Side-chain replacements in a nanobody against Protein U

The target was Protein U of Myxococcus xanthus.

Target sequence: ATATANLNVTANVGGACSIGSGAGGGTLNFGTYDPVVVNSALGVDLFGTGSLSVQCTLLSTAVITLGQGLYPAAGSTAAVPLRRMRNAASTDYLSYFLYMDVTRLIAWGNTSGTGLPFLGLGLPVPVQVYGTVPRGQNVPSGTYNDTVVATITF

Starting nanobody, numbered sequentially along its chain: AVQLQASGGGFVQPGGSLRLSCAASGFTSRFSIMGWFRQAPGKEREFVSSIDELQGTINYADSVKGRFTISRDNSKNTVYLQMNSLRAEDTATYYCAKLVLKSNNIWEVYWGQGTQVTVSS

In silico complex, binder last:
């Protein structure tokens, strides 16, 4: 003879995400901005690309937002950031833009409606940050820096 | 209606190659992800590879990097998965998927019919 009983086995898997530096160590380096010739008002914009590493549970949804930076221009909002880098040696600023798409058409904001929608693949995914420093900015020489906080909301 | 038609599965010996294709129709968005997932008997569905047009990026699961290549024919809205150096652990039902971002930041996932890939000696 045999006797049996049922054992209920349950677990809860919550959606979870992490975000960190990508291949460039969390740096978007535009390189050299030449306000006199190459990136003058009659020249071209300066482009750069940064990378984040993002992981979410498989098929979970999230939104990645980018802050306004340390030195936003007057009129900057979370939805429409007006980002600037600051000269390390002075109070001079260099305006720049961050985009979520490879064609640089969709600005990357700090609200749920202006952030990058993200779908988890269950593994770390490189997420590109596309940057533009507009031509025609007459600024002193020096190193220009900013820090932008990337936030993943899930 | 969105329709996905996957093809190219079959039987192959270890070390062999197969090319899967997935034709998509009924899609209107340029901001979408197309990709491949697989599920072996008794296992969870797992990610294989994807193309993300918004980000301009391609991703691979670690288990297939260097052996599988995803590509796309934009004129036909078709994605391909070239599978080289196939191993027994690649045996699974392979699913094509289209992940479409709606205007309100909500994803919809469309699955194709599975195609069987069997790698055996």
């Amino acid at each position: 003879a045999t006797a049996t009983a049922n054992l209920n086995v349950t677990a809860n898997v919550g959606g979870a995400c992490s975000i960190g530096s990508g291949a460039g160590g969390g740096t978007l380096n535009f390189g050299t901005y030449d306000p006199v010739v190459v990136n003058s008002a009659l020249g071209v914009d300066l482009f750069g690309t940064g990378s984040l590493s993002v992981q979410c549970t498989l098929l979970s949804t999230a939104v990645i937002t980018l802050g306004q930076g340390l030195y936003p221009a007057a009129g900057s909002t979370a939805a429409v950031p007006l980002r600037r880098m600051r000269n390390a040696a002075s109070t001079d600023y260099l305006s720049y833009f961050l985009y979520m798409d490879v064609t640089r058409l969709i600005a990357w904001g700090n609200t749920s409606g202006t952030g990058l929608p993200f779908l988890g693949l269950g593994l770390p995914v490189p997420v590109q940050v596309y940057g533009t420093v507009p031509r025609g900015q007459n600024v002193p020489s020096g190193t220009y820096n900013d820090t932008v906080v990337a936030t993943i909301t899930f | 209606a969105v329709q996905l038609q996957a093809s190219g599965g079959g039987f192959v010996q270890p070390g062999g190659s197969l090319r899967l294709s997935c034709a998509a129709s009924g899609f209107t968005s340029r901001f979408s992800i197309m990709g491949w997932f697989r599920q072996a008997p008794g296992k969870e569905r797992e990610f294989v590879s994807s193309i993300d047009e918004l980000q301009g990026t391609i991703n691979y699961a670690d288990s297939v990097k260097g052996r599988f290549t995803i590509s796309r024919d934009n004129s036909k809205n078709t994605v391909y998965l070239q599978m080289n150096s196939l191993r027994a652990e690649d045996t699974a039902t392979y699913y094509c998927a289209k992940l479409v971002l709606k205007s309100n930041n909500i994803w919809e996932v469309y699955w194709g019919q599975g195609t069987q890939v069997t790698v055996s000696s």

All structures and binding outcomes described here were predicted by computation, not measured.

The first variant was p.Asn59Trp + p.Asn105His. In the starting nanobody, the initial reference, Asn59 of CDR2 rested on target Leu121, and Asn105 of CDR3 grazed target Ser112. The variant's affinity was estimated to be far lower than the reference's. Trp59 additionally reached target Val125 and Pro126, but binder Leu54 lost its backbone hydrogen bond to target Val102, suggesting that the bulky indole displaced CDR2.

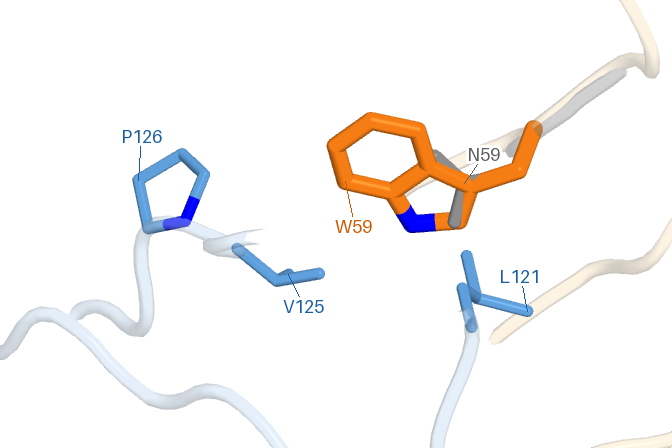
The p.Asn59Trp site with target Leu121, Val125 and Pro126, showing the old side chain in gray, the new in orange and target residues in blue. Each close-up shows one of several predicted models, with close polar atoms joined by dashes; the text goes by what most predictions agree on, which may be fewer bonds.

In p.Leu54Val + p.Gln55Met + p.Leu99Tyr, the outgoing Leu54 and Leu99 had touched target Leu116 and Leu119, respectively. Gln55 had lain against target Leu116, Val127 and Gln128, hydrogen bonding to the target backbone at Met100 and Gln128 and, through its own backbone, to target Tyr130. In the model, the replacements left the binder far less sticky. No reliable pose emerged, possibly because methionine could not reproduce the amide's hydrogen bonds.

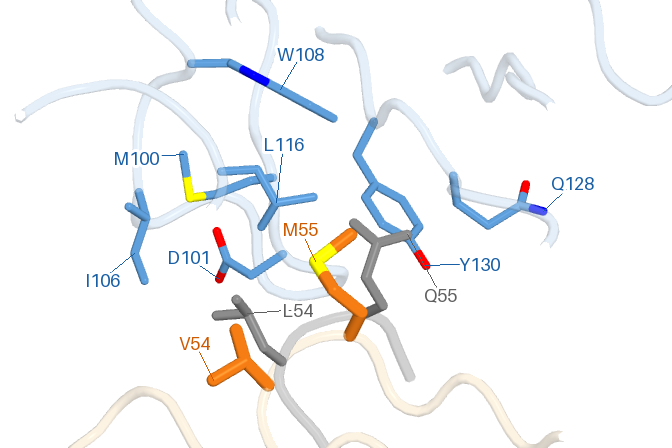
The p.Leu54Val + p.Gln55Met sites with target Met100, Leu116, Gln128 and Tyr130.

The variant p.Phe31Val + p.Gly56His + p.Asn105Val altered a CDR1 ring resting on target Ile106, a glycine skimming target Val102 and Tyr130, and the asparagine near target Ser112. It was predicted to be a much poorer binder. His56 met target Val102, but Val31 had no lasting contact, so the missing ring may have contributed.

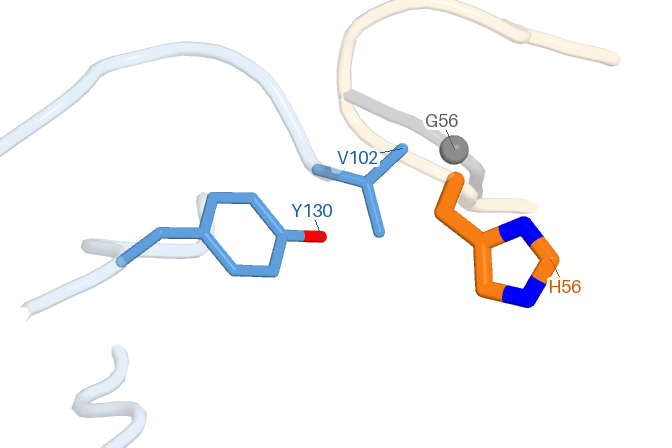
The p.Gly56His site with target Val102 and Tyr130.

With p.Ser50Tyr + p.Gln55Ile + p.Asn105Leu, the hydrogen-bonded glutamine changed alongside residues that brushed target Leu121 and Ser112. Versus the reference, this was computed to be much the weaker binder. It could not be placed with confidence; loss of the Gln55 amide was one plausible cause.

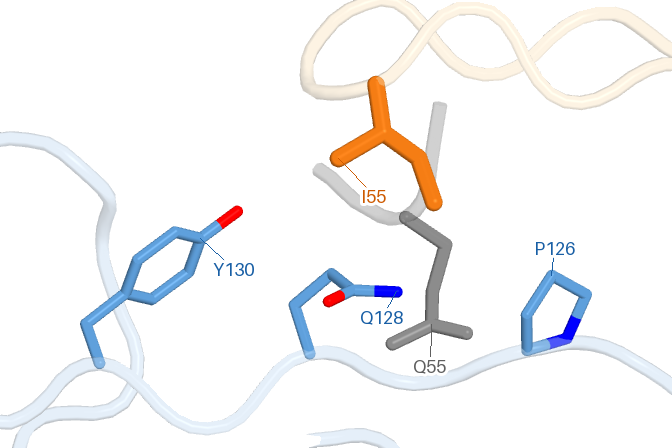
The p.Gln55Ile site with target Pro126, Gln128 and Tyr130.

The combination p.Leu54Tyr + p.Gln55Met + p.Gly56Ile rebuilt the CDR2 stretch facing target Val102, Leu116 and Tyr130. Modelling suggested that it severely hindered recognition. The pose was uncertain, so crowding could not be distinguished from lost hydrogen bonding.

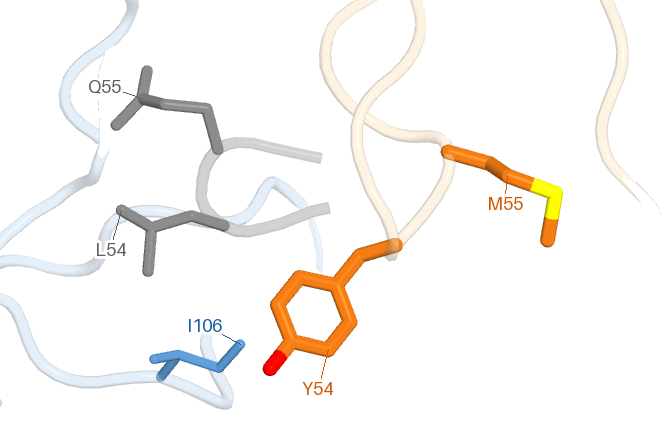
The p.Leu54Tyr + p.Gln55Met sites with target Ile106.

In p.Glu53Val + p.Gln55Leu + p.Asn105His, Gln55 was exchanged along with marginal neighbours of target Val102 and Ser112. Estimated affinity fell far below that of the reference. No dependable complex resulted. Leucine approximates glutamine in size but lacks its polar tip, hinting that filling the space was insufficient.

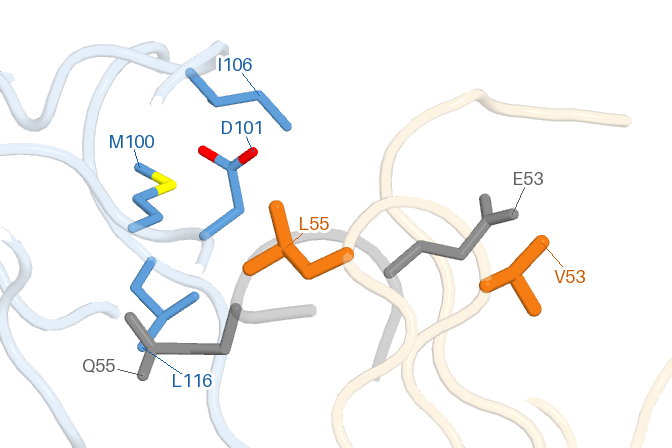
The p.Glu53Val + p.Gln55Leu sites with target Met100, Asp101, Ile106 and Leu116.

The pair p.Gly56Asp + p.Asn104Gly changed the glycine near target Val102 and a CDR3 asparagine with no regular partner. The modelled binder was about as sticky as before. Asp56 leaned on target Val102 and a few contacts shifted elsewhere, apparently for little net gain.

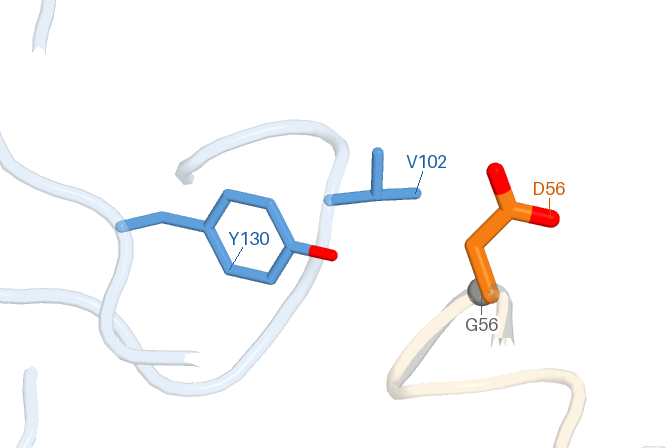
The p.Gly56Asp site with target Val102 and Tyr130.

Next, p.Phe31Ile + p.Gln55Pro + p.Thr57Ser replaced the ring on target Ile106, the bonded glutamine and a threonine grazing target Gln128. Relative to the reference, it made a far poorer binder in prediction. No pose was convincing. Proline lacks both the side-chain amide and a backbone NH, which may have undone the bonding at position 55.

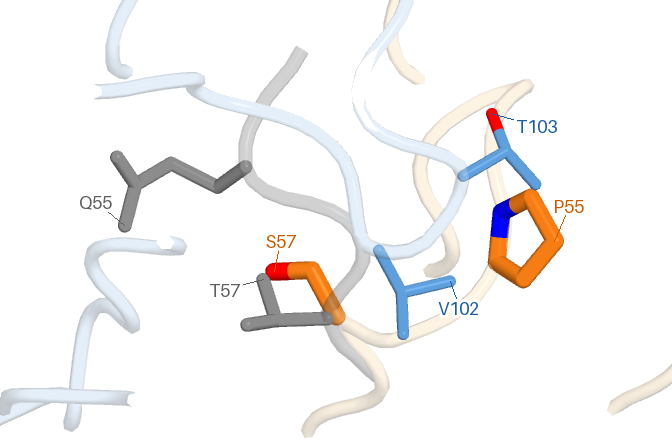
The p.Gln55Pro + p.Thr57Ser sites with target Val102 and Thr103.

In p.Ser50Val + p.Gly56Leu, the original residues had only brushed the target, Ser50 at Leu121 and Gly56 at Val102 and Tyr130. By computation, the variant was probably the weaker binder. Val50 and Leu56 settled on target Leu121 and Val102, but the binder's backbone bonds to target Val102 and Tyr130 disappeared. The added bulk may have unseated CDR2.

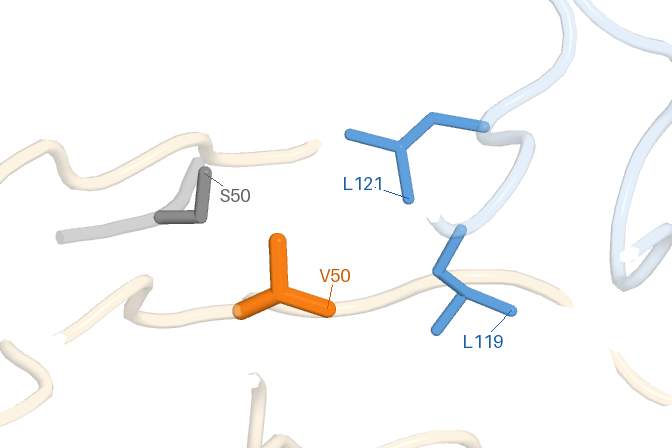
The p.Ser50Val site with target Leu119 and Leu121.

The single replacement p.Leu54Tyr changed the residue that touched target Leu116 and bonded to target Val102. The model indicated that it greatly hindered recognition. Tyr54 kept the backbone bond and lay against target Asp101 and Ile106, while CDR3 gained contacts. These contacts did not explain the result, though a large ring may have fitted poorly here.

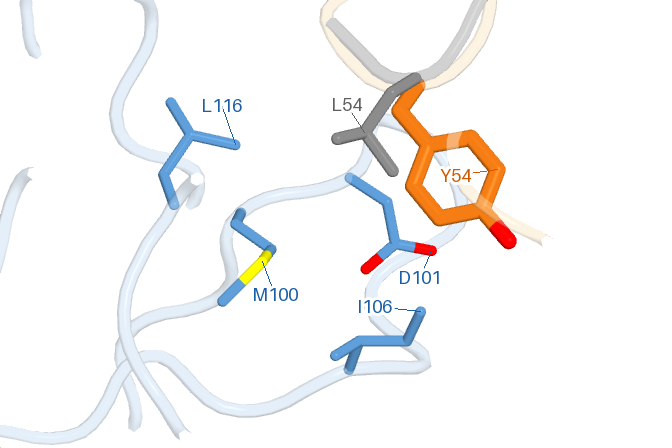
The p.Leu54Tyr site with target Met100, Asp101, Ile106 and Leu116.

Within CDR3, p.Leu99Met + p.Leu101Asn + p.Asn104Gly replaced the leucines on target Leu119 and Pro117, and the unengaged asparagine. Affinity was estimated to be higher, and this variant became the reference. Met99 and Asn101 kept the same partners, while Gly104 grazed target Val63 and Pro117. Flexible methionine and glycine may have eased the loop against the target's strands, but no replacement could be credited alone.

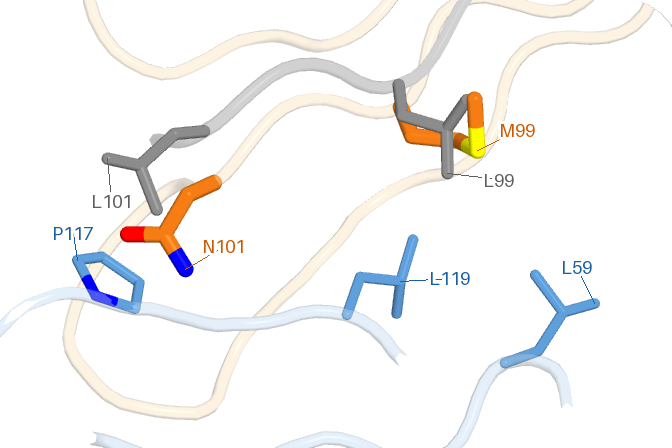
The p.Leu99Met + p.Leu101Asn sites with target Leu59, Pro117 and Leu119.

On this background came p.Leu54Pro + p.Gly56Asp + p.Asn105Leu. Leu54 now touched target Met100 and Asp101, Gly56 remained near target Val102, and Asn105 rested on target Thr61. In the model, the binder became neither more nor less sticky. Leu105 formed a backbone hydrogen bond to target Thr61 and covered Thr61, Ala62 and Val63 of that strand. Pro54, lacking an NH, lost the bond to target Val102, and the bond to target Tyr130 also vanished, so gains and losses may have cancelled.

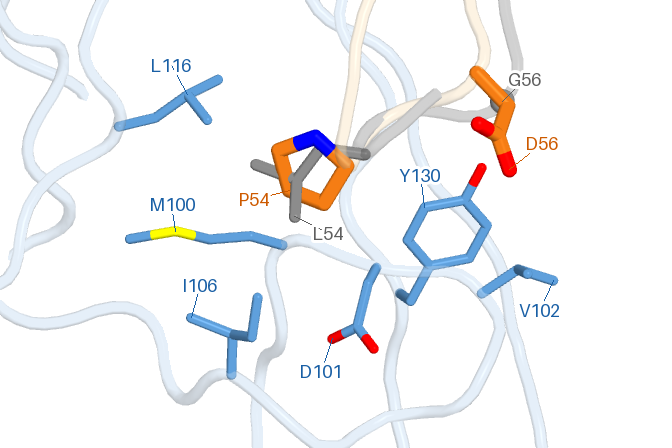
The p.Leu54Pro + p.Gly56Asp sites with target Asp101, Val102, Ile106 and Tyr130.

The variant p.Gly56Asp + p.Glu108Asp changed the same glycine and a CDR3 glutamate without stable contacts. It was predicted to be roughly equivalent to the reference. Asp56 touched target Val102 and Asp108 stayed unengaged, suggesting that neither mattered much.

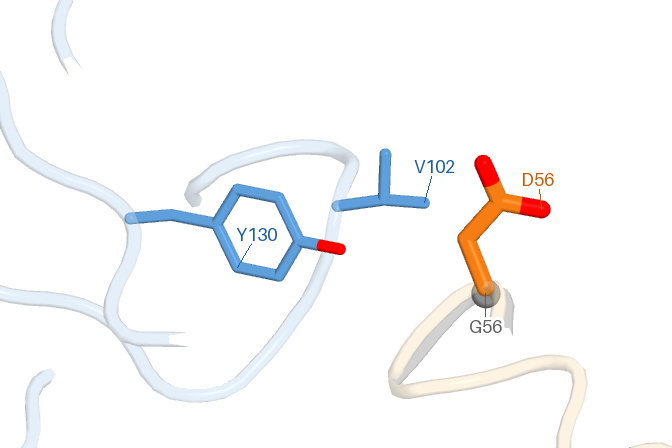
The p.Gly56Asp site beside target Val102 and Tyr130.

In p.Gly56Asp + p.Asn105Leu, the residues near target Val102 and on target Thr61 were exchanged again. Versus the reference, this was computed to be the stronger binder, and both replacements were carried forward. Asp56 met target Val102, and Leu105 again bonded to and covered the target's Thr61 strand, now with the CDR2 bonds intact. Since other Asp56 variants had been neutral, leucine's nonpolar packing seemed the likelier contributor. The comparison also implied that Pro54 had earlier masked this gain.

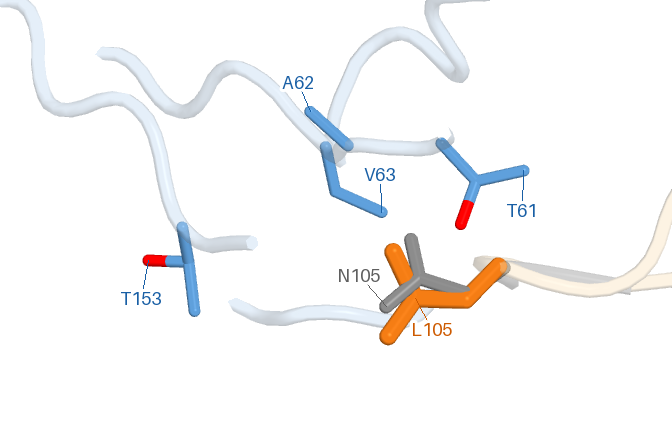
The p.Asn105Leu site with target Thr61, Ala62, Val63 and Thr153.

The pair p.Ile33Val + p.Asn101Trp altered a CDR1 residue skimming target Leu119 and the asparagine on target Pro117. Modelling suggested that it hindered recognition. Val33 had no steady partner, Trp101 gained no new one, and binder Leu105 lost target Val63. The indole may have nudged CDR3 away, although the shorter Val33 could also have contributed.

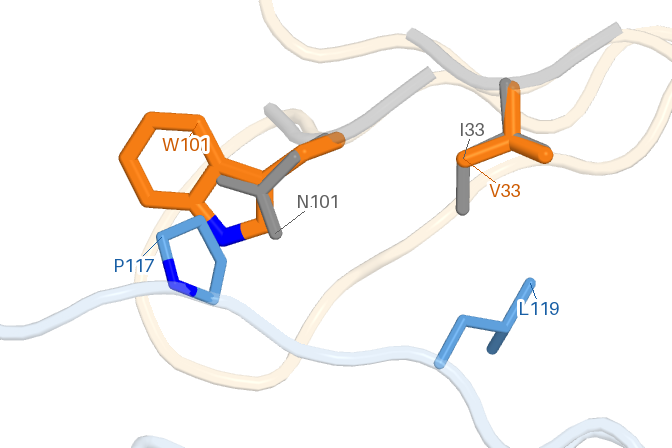
The p.Ile33Val + p.Asn101Trp sites with target Pro117 and Leu119.

The single replacement p.Leu54Ala trimmed the side chain lying on target Met100 and Asp101. Affinity was estimated to be slightly higher, and the variant became the reference. Ala54 gave up that packing but kept the backbone bond to target Val102, while binder Phe31 gained target Leu116. The backbone thus appeared to matter more than the side chain, whose removal may have made room for Phe31.

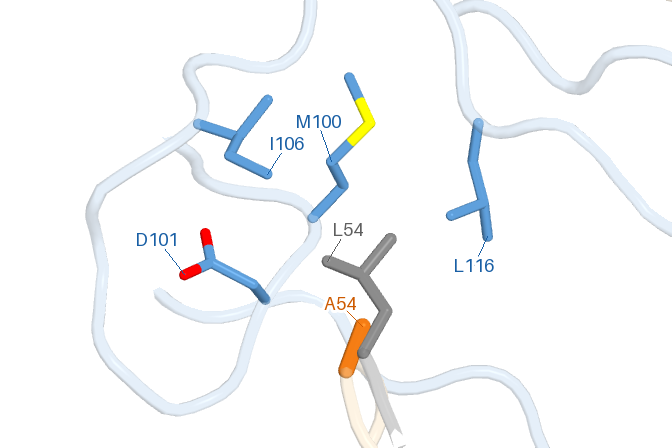
The p.Leu54Ala site with target Met100, Asp101, Ile106 and Leu116.

The variant p.Ala54Leu + p.Asn101Leu + p.Leu105Asn restored the starting residues at positions contacting target Val102, Pro117 and the Thr61 strand. It rendered the modelled binder far less sticky. Asn105 merely brushed target Val63 and Ser112, and binder Phe31 lost target Ile106 and Leu116. Looser packing in both regions was the likely reason.

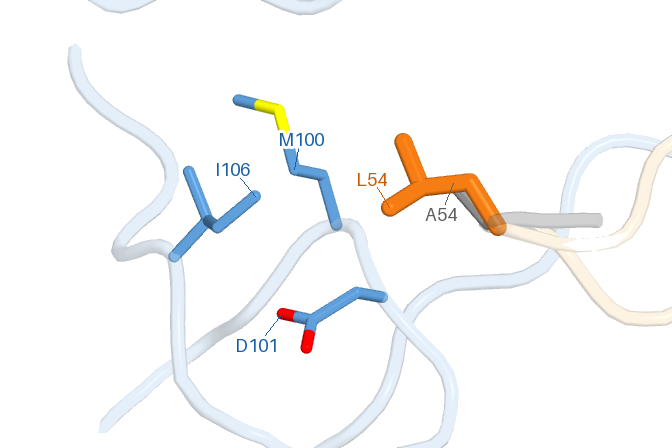
The p.Ala54Leu site with target Met100, Asp101 and Ile106.

In p.Thr57Val, a threonine resting on target Gln128 exchanged its hydroxyl for a methyl group. Relative to the reference, this gave an about equivalent binder in prediction, and it was not retained. Val57 lay on target Pro126 instead, apparently an even trade.

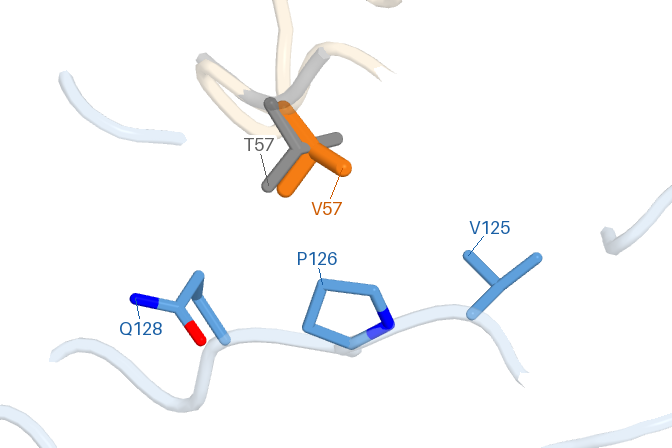
The p.Thr57Val site with target Val125, Pro126 and Gln128.

The best design overall carried p.Leu54Ala + p.Gly56Asp + p.Leu99Met + p.Leu101Asn + p.Asn104Gly + p.Asn105Leu. It had a confidently modelled interface and was predicted to bind far better than the starting nanobody.

Final sequence: AVQLQASGGGFVQPGGSLRLSCAASGFTSRFSIMGWFRQAPGKEREFVSSIDEAQDTINYADSVKGRFTISRDNSKNTVYLQMNSLRAEDTATYYCAKMVNKSGLIWEVYWGQGTQVTVSS

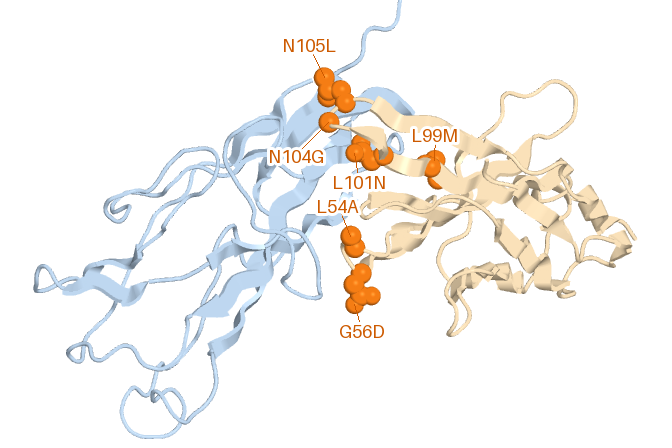
The final complex, with the target pale blue, the binder pale orange and side chains differing from the start as orange spheres.

The predictions favored a binder that anchored CDR2 by hydrogen bonds and laid CDR3 across the target's largely nonpolar strands. In CDR2, this meant Gln55 bonded to the target backbone at Met100 and Gln128, and a small residue at position 54 bonded to target Val102. In CDR3, it meant nonpolar Leu105 on target Thr61 to Val63, Met99 on target Leu119 and compact Asn101 on target Pro117, accompanied by Gly104. Aromatic residues completed the interface, with Phe31 on target Ile106 and Leu116, Phe47 on target Leu121 and Leu123, and Trp107 on target Pro117 to Leu119. Binder positions 56 and 57 tolerated aspartate and valine, respectively.

The predictions disfavored tyrosine or proline at binder position 54. They also disfavored every variant that replaced Gln55 or Phe31 or placed tryptophan at 59 or 101, although those changes were never tested alone. Extra packing brought no predicted gain when it came at the cost of the CDR2 hydrogen bonds.